Interviewer: Let's begin with the surface of the target that this binder covers. The target is a PqqD family protein from a Deltaproteobacteria bacterium, and the binder is a nanobody, a single antibody domain. Both are numbered sequentially along the chain shown, so the binder's numbers don't follow an antibody scheme.
Target sequence: MRKHKMAELGKIYRRNDNFVFRQIEGETILVPIRGNVGDLDCIYSLNPVGALVWEHLDGSQDLGAIKNRIAAEYDIADDKAETDLLLFIDEMKTIAAVMIPSL
Starting binder sequence: QVQLVESGGGLVQAGDSLRLSCAASGRTENTLADGWFRQALGKEREFVAVIFGTSGATYYTDSVKGRFTISRDNAKNTVYLQMNSLKPEDTAVYYCARLLGKGSLTRISGSNFDYWGQGTQVTVSS

This is the structural model for those sequences.
Amino acid sequence: MRKHKMAELGKIYRRNDNFVFRQIEGETILVPIRGNVGDLDCIYSLNPVGALVWEHLDGSQDLGAIKNRIAAEYDIADDKAETDLLLFIDEMKTIAAVMIPSL
Amino acid sequence: QVQLVESGGGLVQAGDSLRLSCAASGRTENTLADGWFRQALGKEREFVAVIFGTSGATYYTDSVKGRFTISRDNAKNTVYLQMNSLKPEDTAVYYCARLLGKGSLTRISGSNFDYWGQGTQVTVSS
Repeated sequence: MRKHKMAELGKIYRRNDNFVFRQIEGETILVPIRGNVGDLDCIYSLNPVGALVWEHLDGSQDLGAIKNRIAAEYDIADDKAETDLLLFIDEMKTIAAVMIPSL
Repeated sequence: QVQLVESGGGLVQAGDSLRLSCAASGRTENTLADGWFRQALGKEREFVAVIFGTSGATYYTDSVKGRFTISRDNAKNTVYLQMNSLKPEDTAVYYCARLLGKGSLTRISGSNFDYWGQGTQVTVSS
């Protein structure tokens, strides 16, 4: 278990440029840039932890570094920060909001 | 458990105004957003407006920006849709809906809203 999670924490992802980040009076919203399908229902809301993670998915930081930022900012246990982060990343991969950087 | 009841629909002429109300009953904890959707005859239900629970931030579909205003009265647990400068294209059944937060990422889509009202008909004649 720890060996498996350590491998995941070494991975690096970047935001998919097909999503637009908007912050409106304390609400963080991701909007996909999909032209011709008029389904505005594909908007996503991020809570503060999700917004923090999104801002650091820059293609250069690994998930371990992002986990440490969560734990420090929200004063929560490393196990909890790790679990929450990995679940969030799985959700972002499912909607194709993150991708592996080219190199 | 949340129950939503819309009211205020009716038949009006183009250019008129109309205010819809959505009375909510039940628990309010974990409410991320309340919204209005509409469904015209023969069309799929579409997003109209949303208001976020704590911030009061609002978001509108492009076709109603500047004409419609969503608002909330937390003391009455009621959400409103003020519709000005109505057009025949606004004719639809209007639904209010409530979305509960679902962790760090919550999809704001009609299929993801947890509670729905029965709908109220708005008909705008030319």
What does the binder sit on?

Designer: On a largely greasy face with some charge around it. In the starting model, the binder's third binding loop, CDR3, runs along the target's Ile43 to Asn47 stretch, and backbone-to-backbone hydrogen bonds link binder Ser104 to target Asn47, Thr106 to Ser45 and Ile108 to Ile43. Binder Leu105 lies against target Tyr44, Leu46, Phe88, Glu91 and Met92. The second loop, CDR2, covers another patch: binder Phe52 meets target Glu27 and Ile29, Ala57 meets Ile24, and Tyr59 meets Ile43.

Interviewer: How firmly is any of this known?

Designer: The structures and the changes in binding are all a computer model's predictions; none of it has been measured.

Interviewer: First candidate, then. Assuming the S109L variant were built, would it beat the best design so far at binding the target?

Designer: Probably not; it is predicted to fall far short, so Ser109 stays. This CDR3 serine has no steady contact with the target, and with leucine the model finds no placement it trusts. My inference is that this spot tolerates a bulky, greasy side chain poorly.

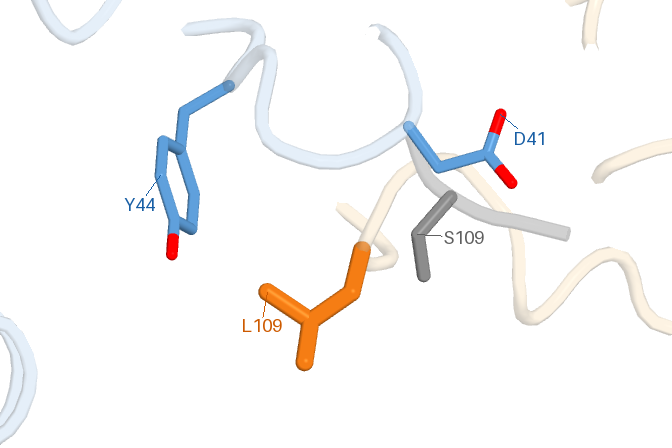
S109L laid onto the earlier design's pose near target Asp41 and Tyr44, with the old side chain gray, the new one orange and the target's residues blue. Dashes in these pictures mark polar contacts in a single prediction; the text follows the consensus of the predictions, so the two can differ.

Interviewer: Does L32G improve binding to the target?

Designer: No, the prediction is that it makes binding worse, and the mutation is dropped. Leu32 is in CDR1, the first loop, where it just grazes target Glu27 and Ser45. Glycine has no side chain to offer there, and the modelled complex loses its definition. Even a light greasy contact may be worth keeping.

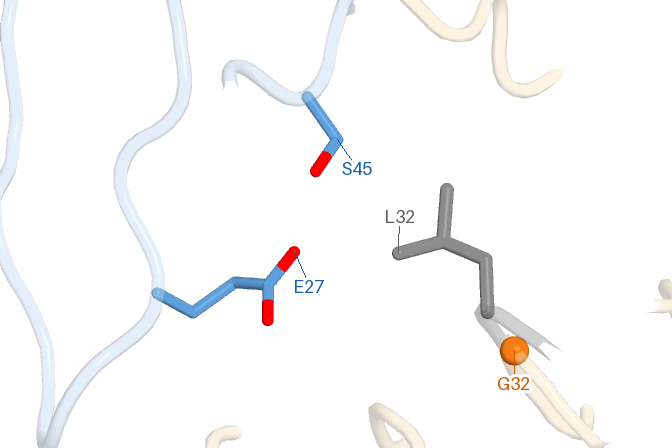
L32G in close-up, beside target Glu27 and Ser45.

Interviewer: Quick sanity check on L32A, at the same position: gain, loss, or wash?

Designer: Loss, by prediction, so leucine remains. Alanine keeps only a stub of the side chain that touched Glu27 and Ser45, and again no dependable pose comes out. Like glycine, it removes greasy bulk, which probably matters here.

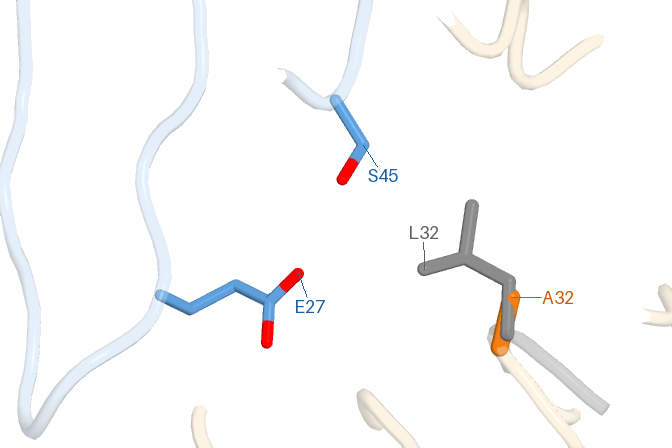
L32A in close-up, beside target Glu27 and Ser45.

Interviewer: If you tried F52Y in the binder, what outcome for binding would you anticipate?

Designer: A decline, according to the model; phenylalanine is kept. Phe52, in CDR2, rests against target Glu27 and Ile29. Tyrosine is nearly the same shape with an added hydroxyl, yet the model can't place the variant with confidence. Perhaps that polar group is unwelcome beside Ile29, but there are no new contacts to confirm it.

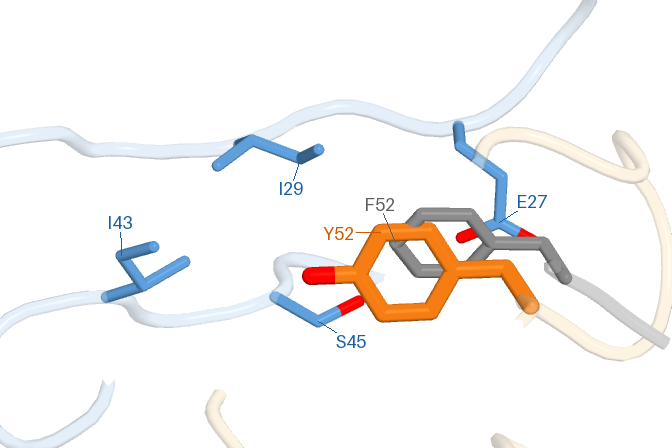
F52Y in close-up, with target Glu27, Ile29, Ile43 and Ser45.

Interviewer: Assuming the I108N variant were built, would it beat the best design so far?

Designer: Probably not; the predicted drop is large, and the mutation goes no further. Ile108, in CDR3, lies against target Ile43 and Ser45 and shares a backbone-to-backbone hydrogen bond with Ile43. With asparagine, no trustworthy pose emerges. A likely reason is that a polar side chain replaces a greasy one next to Ile43.

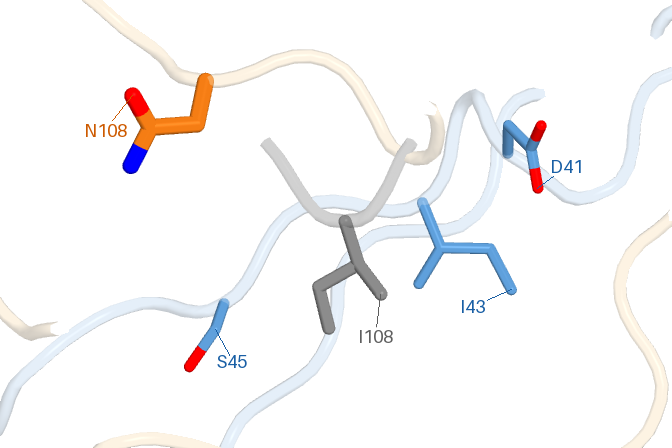
I108N laid onto the earlier design's pose, with target Asp41, Ile43 and Ser45.

Interviewer: Does I108T improve binding to the target?

Designer: No, it is predicted to make binding much worse, so isoleucine stays for now. Threonine is smaller than isoleucine and carries a hydroxyl. The contacts with Ile43 and Ser45 can't be followed, because the model is unsure of the whole arrangement. As with asparagine, added polarity is the plausible culprit.

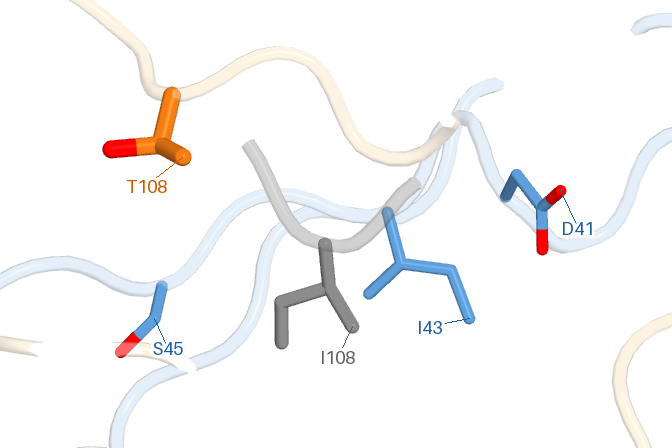
I108T laid onto the earlier design's pose, with target Asp41, Ile43 and Ser45.

Interviewer: Quick sanity check on I108V: gain, loss, or wash?

Designer: Gain, in the model's view, and I108V is carried forward. Valine keeps the backbone-to-backbone hydrogen bond with target Ile43 and still touches that residue, while now also reaching Leu40 and Tyr44. Binder Leu32 settles against Ser45, though Ala57 loses its contact with Ile24. Valine is slightly smaller but still greasy, which seems to suit this site.

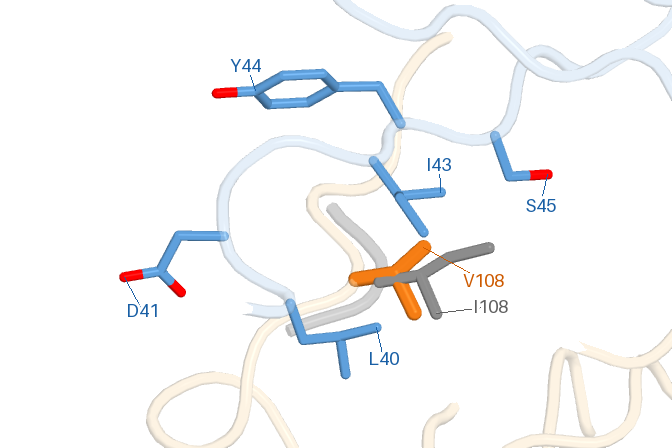
I108V in close-up, with target Leu40, Asp41, Ile43, Tyr44 and Ser45.

Interviewer: Back to position 109. If you tried S109F in the binder, what outcome for binding would you anticipate?

Designer: A steep decline, by prediction; serine is retained. In the best design so far, Ser109 hydrogen-bonds to target Asp41 and lies against it. Phenylalanine can't make that side-chain hydrogen bond, and the model no longer commits to a pose. Leucine failed here too, so large greasy side chains look like a poor match.

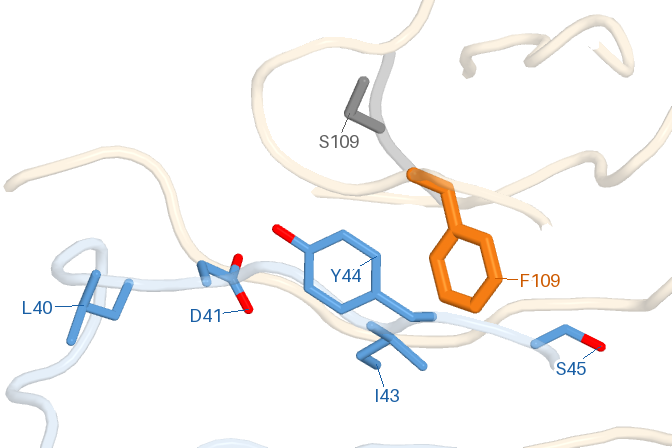
S109F in close-up, with target Leu40, Asp41, Ile43, Tyr44 and Ser45.

Interviewer: Assuming the A57I variant were built, would it beat the best design so far at binding the target?

Designer: Most likely, yes, as far as the model can tell, and A57I joins I108V in the best design so far. Ala57, in CDR2, only brushes target Ile24. Isoleucine lies properly against Ile24 and Arg22, and neighbouring binder Tyr59 picks up Val37. The extra greasy surface probably helps.

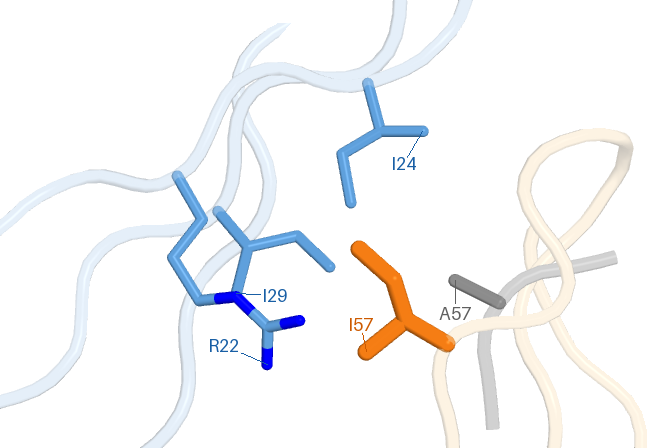
A57I in close-up, with target Arg22, Ile24 and Ile29.

Interviewer: Does Y59D improve binding to the target?

Designer: No, the model predicts much worse binding, and tyrosine stays. Tyr59, in CDR2, sits against target Val37 and Ile43. Aspartate keeps Ile43 but loses Val37, and binder Phe37, in the framework, lets go of Leu40. A short, charged side chain is presumably a poor substitute for a broad aromatic one among greasy residues.

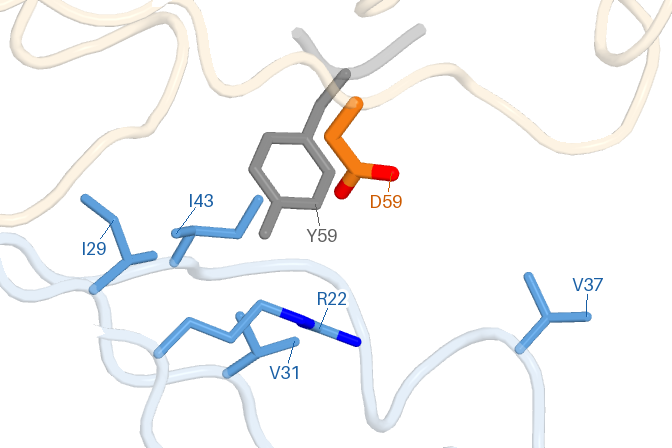
Y59D in close-up, with target Arg22, Ile29, Val31, Val37 and Ile43.

Interviewer: Quick sanity check on L105D: gain, loss, or wash?

Designer: Loss, and a large one by prediction, so the mutation is rejected. Leu105, in CDR3, nestles among target Tyr44, Leu46, Phe88 and Met92. Aspartate would put a negative charge in that mostly greasy setting, which likely explains why no convincing pose survives.

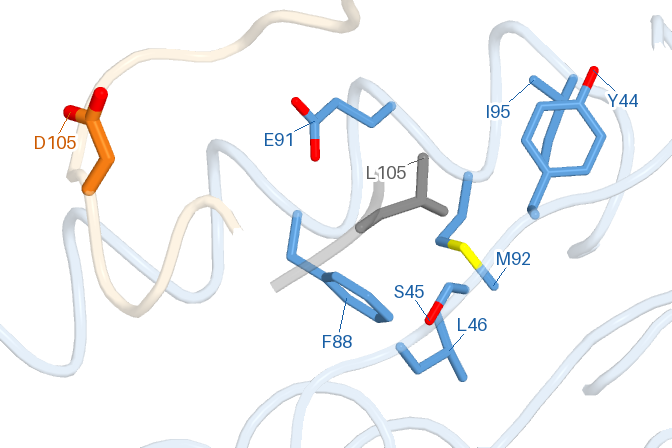
L105D laid onto the earlier design's pose, with target Tyr44, Ser45, Leu46, Phe88, Glu91, Met92 and Ile95.

Interviewer: If you tried R107D in the binder, what outcome for binding would you anticipate?

Designer: A sharp decline, the model suggests; arginine remains. Arg107, in CDR3, forms a salt bridge with target Asp41 and lies along Tyr44. Aspartate still touches Tyr44, but the salt bridge is gone. Elsewhere, binder Ser55 loses its hydrogen bonds to Glu27, and Val108 loses Leu40. Swapping attraction to Asp41 for like charge is the probable cause.

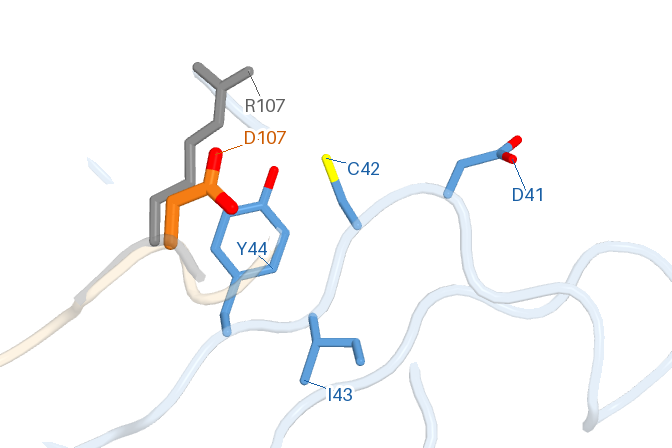
R107D in close-up, with target Asp41, Cys42, Ile43 and Tyr44.

Interviewer: Assuming the S104T variant were built, would it beat the best design so far?

Designer: Probably not; the prediction puts them about even, so serine is kept. Ser104, in CDR3, pairs backbone to backbone with target Asn47 and touches Phe88. Threonine preserves both and adds contact with Asn47's side and with Val49. Its one extra methyl group may simply be too little to matter.

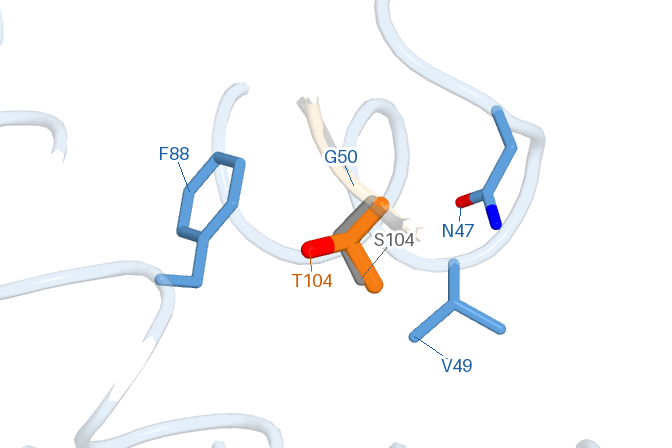
S104T in close-up, with target Asn47, Val49, Gly50 and Phe88.

Interviewer: Does T54K improve binding to the target?

Designer: No, it's predicted to be roughly neutral, and threonine stays. Thr54, in CDR2, skims target Glu25 and Glu27. Lysine lies against Glu27, and its backbone gains a hydrogen bond to that residue. Opposite charges might have been expected to help, but no salt bridge appears in the model. The contacts don't explain why the additions bring no benefit.

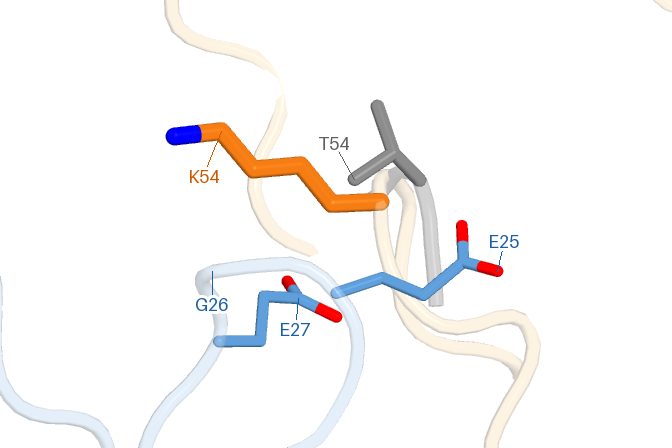
T54K in close-up, with target Glu25, Gly26 and Glu27.

Interviewer: Quick sanity check on L105Y: gain, loss, or wash?

Designer: Loss, by prediction, though not as severe as with aspartate; leucine holds its place. Tyrosine stays against target Tyr44 and Phe88 and reaches Glu91, but gives up Leu46 and Met92. Binder Ser104 also loses Phe88. The larger, partly polar ring probably fits these greasy neighbours less well than leucine does.

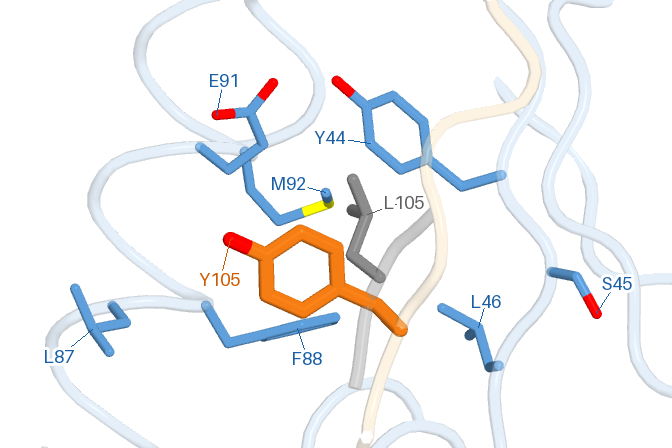
L105Y in close-up, with target Tyr44, Ser45, Leu46, Leu87, Phe88, Glu91 and Met92.

Interviewer: If you tried S104W in the binder, what outcome for binding would you anticipate?

Designer: An improvement, and a large one in the model's estimate, so S104W is carried forward with I108V and A57I. Tryptophan keeps the backbone-to-backbone hydrogen bond with target Asn47 and the contact with Phe88. It adds Asn47's side, Val49, Ile70, Asp84 and Leu85. The big aromatic surface likely accounts for the gain, since it covers far more of the target than serine could.

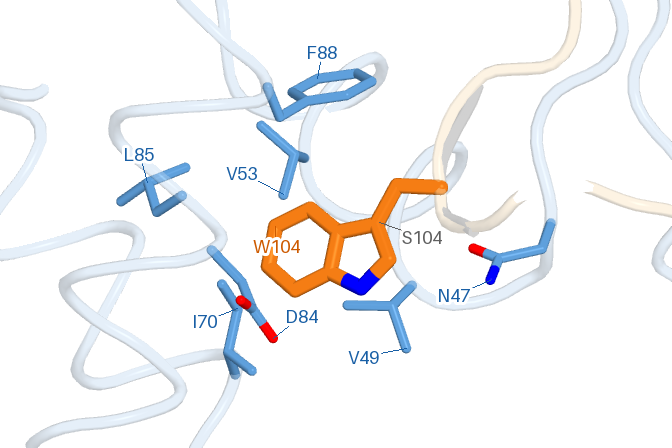
S104W in close-up, with target Asn47, Val49, Val53, Ile70, Asp84, Leu85 and Phe88.

Interviewer: Assuming the Y59R variant were built, would it beat the best design so far at binding the target?

Designer: Probably not; it is predicted to fall short, and tyrosine stays. Arginine keeps target Ile43 but loses Ile29 and Val37, and its positive charge comes close to target Arg22. Binder Ile57 also loses Arg22. New contacts, Val50 with Leu40 and a hydrogen bond from Ser109 to Asp41, don't make up for it. Like charges near each other are a reasonable suspect.

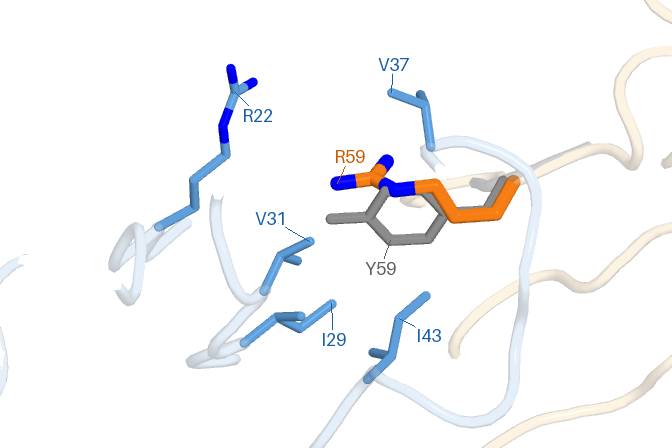
Y59R in close-up, with target Arg22, Ile29, Val31, Val37 and Ile43.

Interviewer: Does L99I improve binding to the target?

Designer: No, the model calls it roughly neutral, so leucine is left alone. Residue 99, in CDR3, has no steady contact with the target in either form. Binder Phe113 gains Leu40 while Val108 loses Tyr44. Swapping similar greasy side chains away from the interface would be expected to change little.

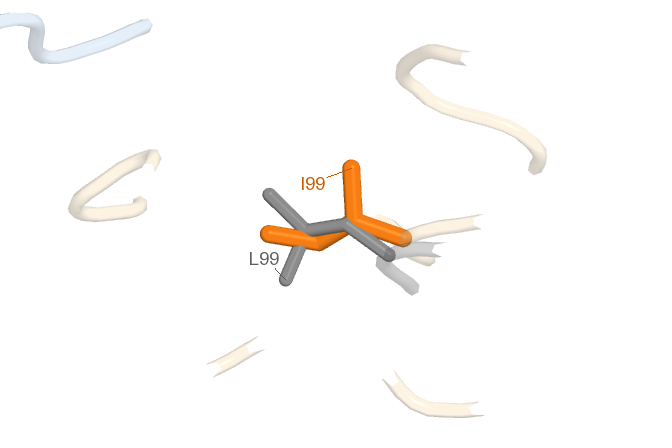
L99I in close-up, with no target residue near enough to be drawn.

Interviewer: Where does that leave the binder?

Designer: The overall best carries I108V, A57I and S104W, and is predicted to bind far better than the starting design. The model is confident of its interface, but whether it really binds is unknown.
Final binder sequence: QVQLVESGGGLVQAGDSLRLSCAASGRTENTLADGWFRQALGKEREFVAVIFGTSGITYYTDSVKGRFTISRDNAKNTVYLQMNSLKPEDTAVYYCARLLGKGWLTRVSGSNFDYWGQGTQVTVSS

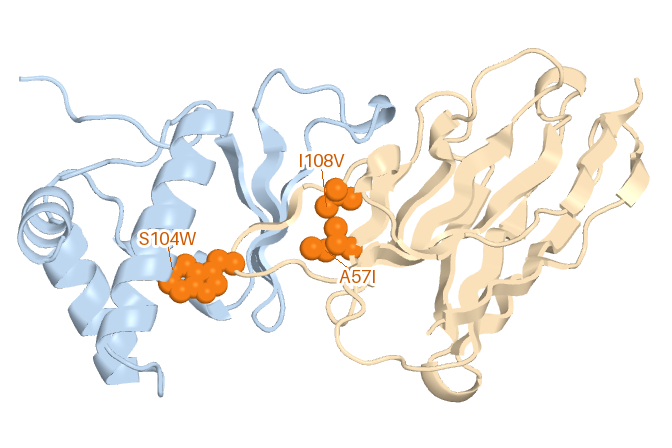
The whole final complex, with the target pale blue, the binder pale orange and the side chains that differ from the start shown as orange spheres.

Interviewer: So what does this target want from a binder?

Designer: The predictions favor greasy side chains over the greasy patches, with charge kept for the places that can answer it. In CDR3, position 104 favors a large aromatic: tryptophan reaches Val49, Ile70, Leu85 and Phe88 on the target, while threonine adds almost nothing. Position 105 favors leucine against Tyr44, Leu46, Phe88 and Met92; aspartate is much worse, and tyrosine shows that an aromatic isn't automatically better. Position 108 favors compact and greasy, with valine ahead of isoleucine and both polar options far behind.

Interviewer: And around those?

Designer: Arg107 suits target Asp41, and reversing its charge is costly. Position 109 favors small, polar serine over leucine or phenylalanine. In CDR2, position 57 favors isoleucine against Arg22 and Ile24, position 59 favors tyrosine over either charged residue tried, and position 52 favors phenylalanine over tyrosine. In CDR1, Leu32 does better than glycine or alanine.

Interviewer: What should a designer avoid?

Designer: On these predictions, avoid negative charge at 59, 105 or 107, positive charge at 59 near target Arg22, polar side chains at 108, and greasy bulk at 109. Don't count contacts as gains in themselves, either: T54K and S104T both add some and are predicted to gain nothing. The reasons remain inferences, most of all where the model found no reliable pose.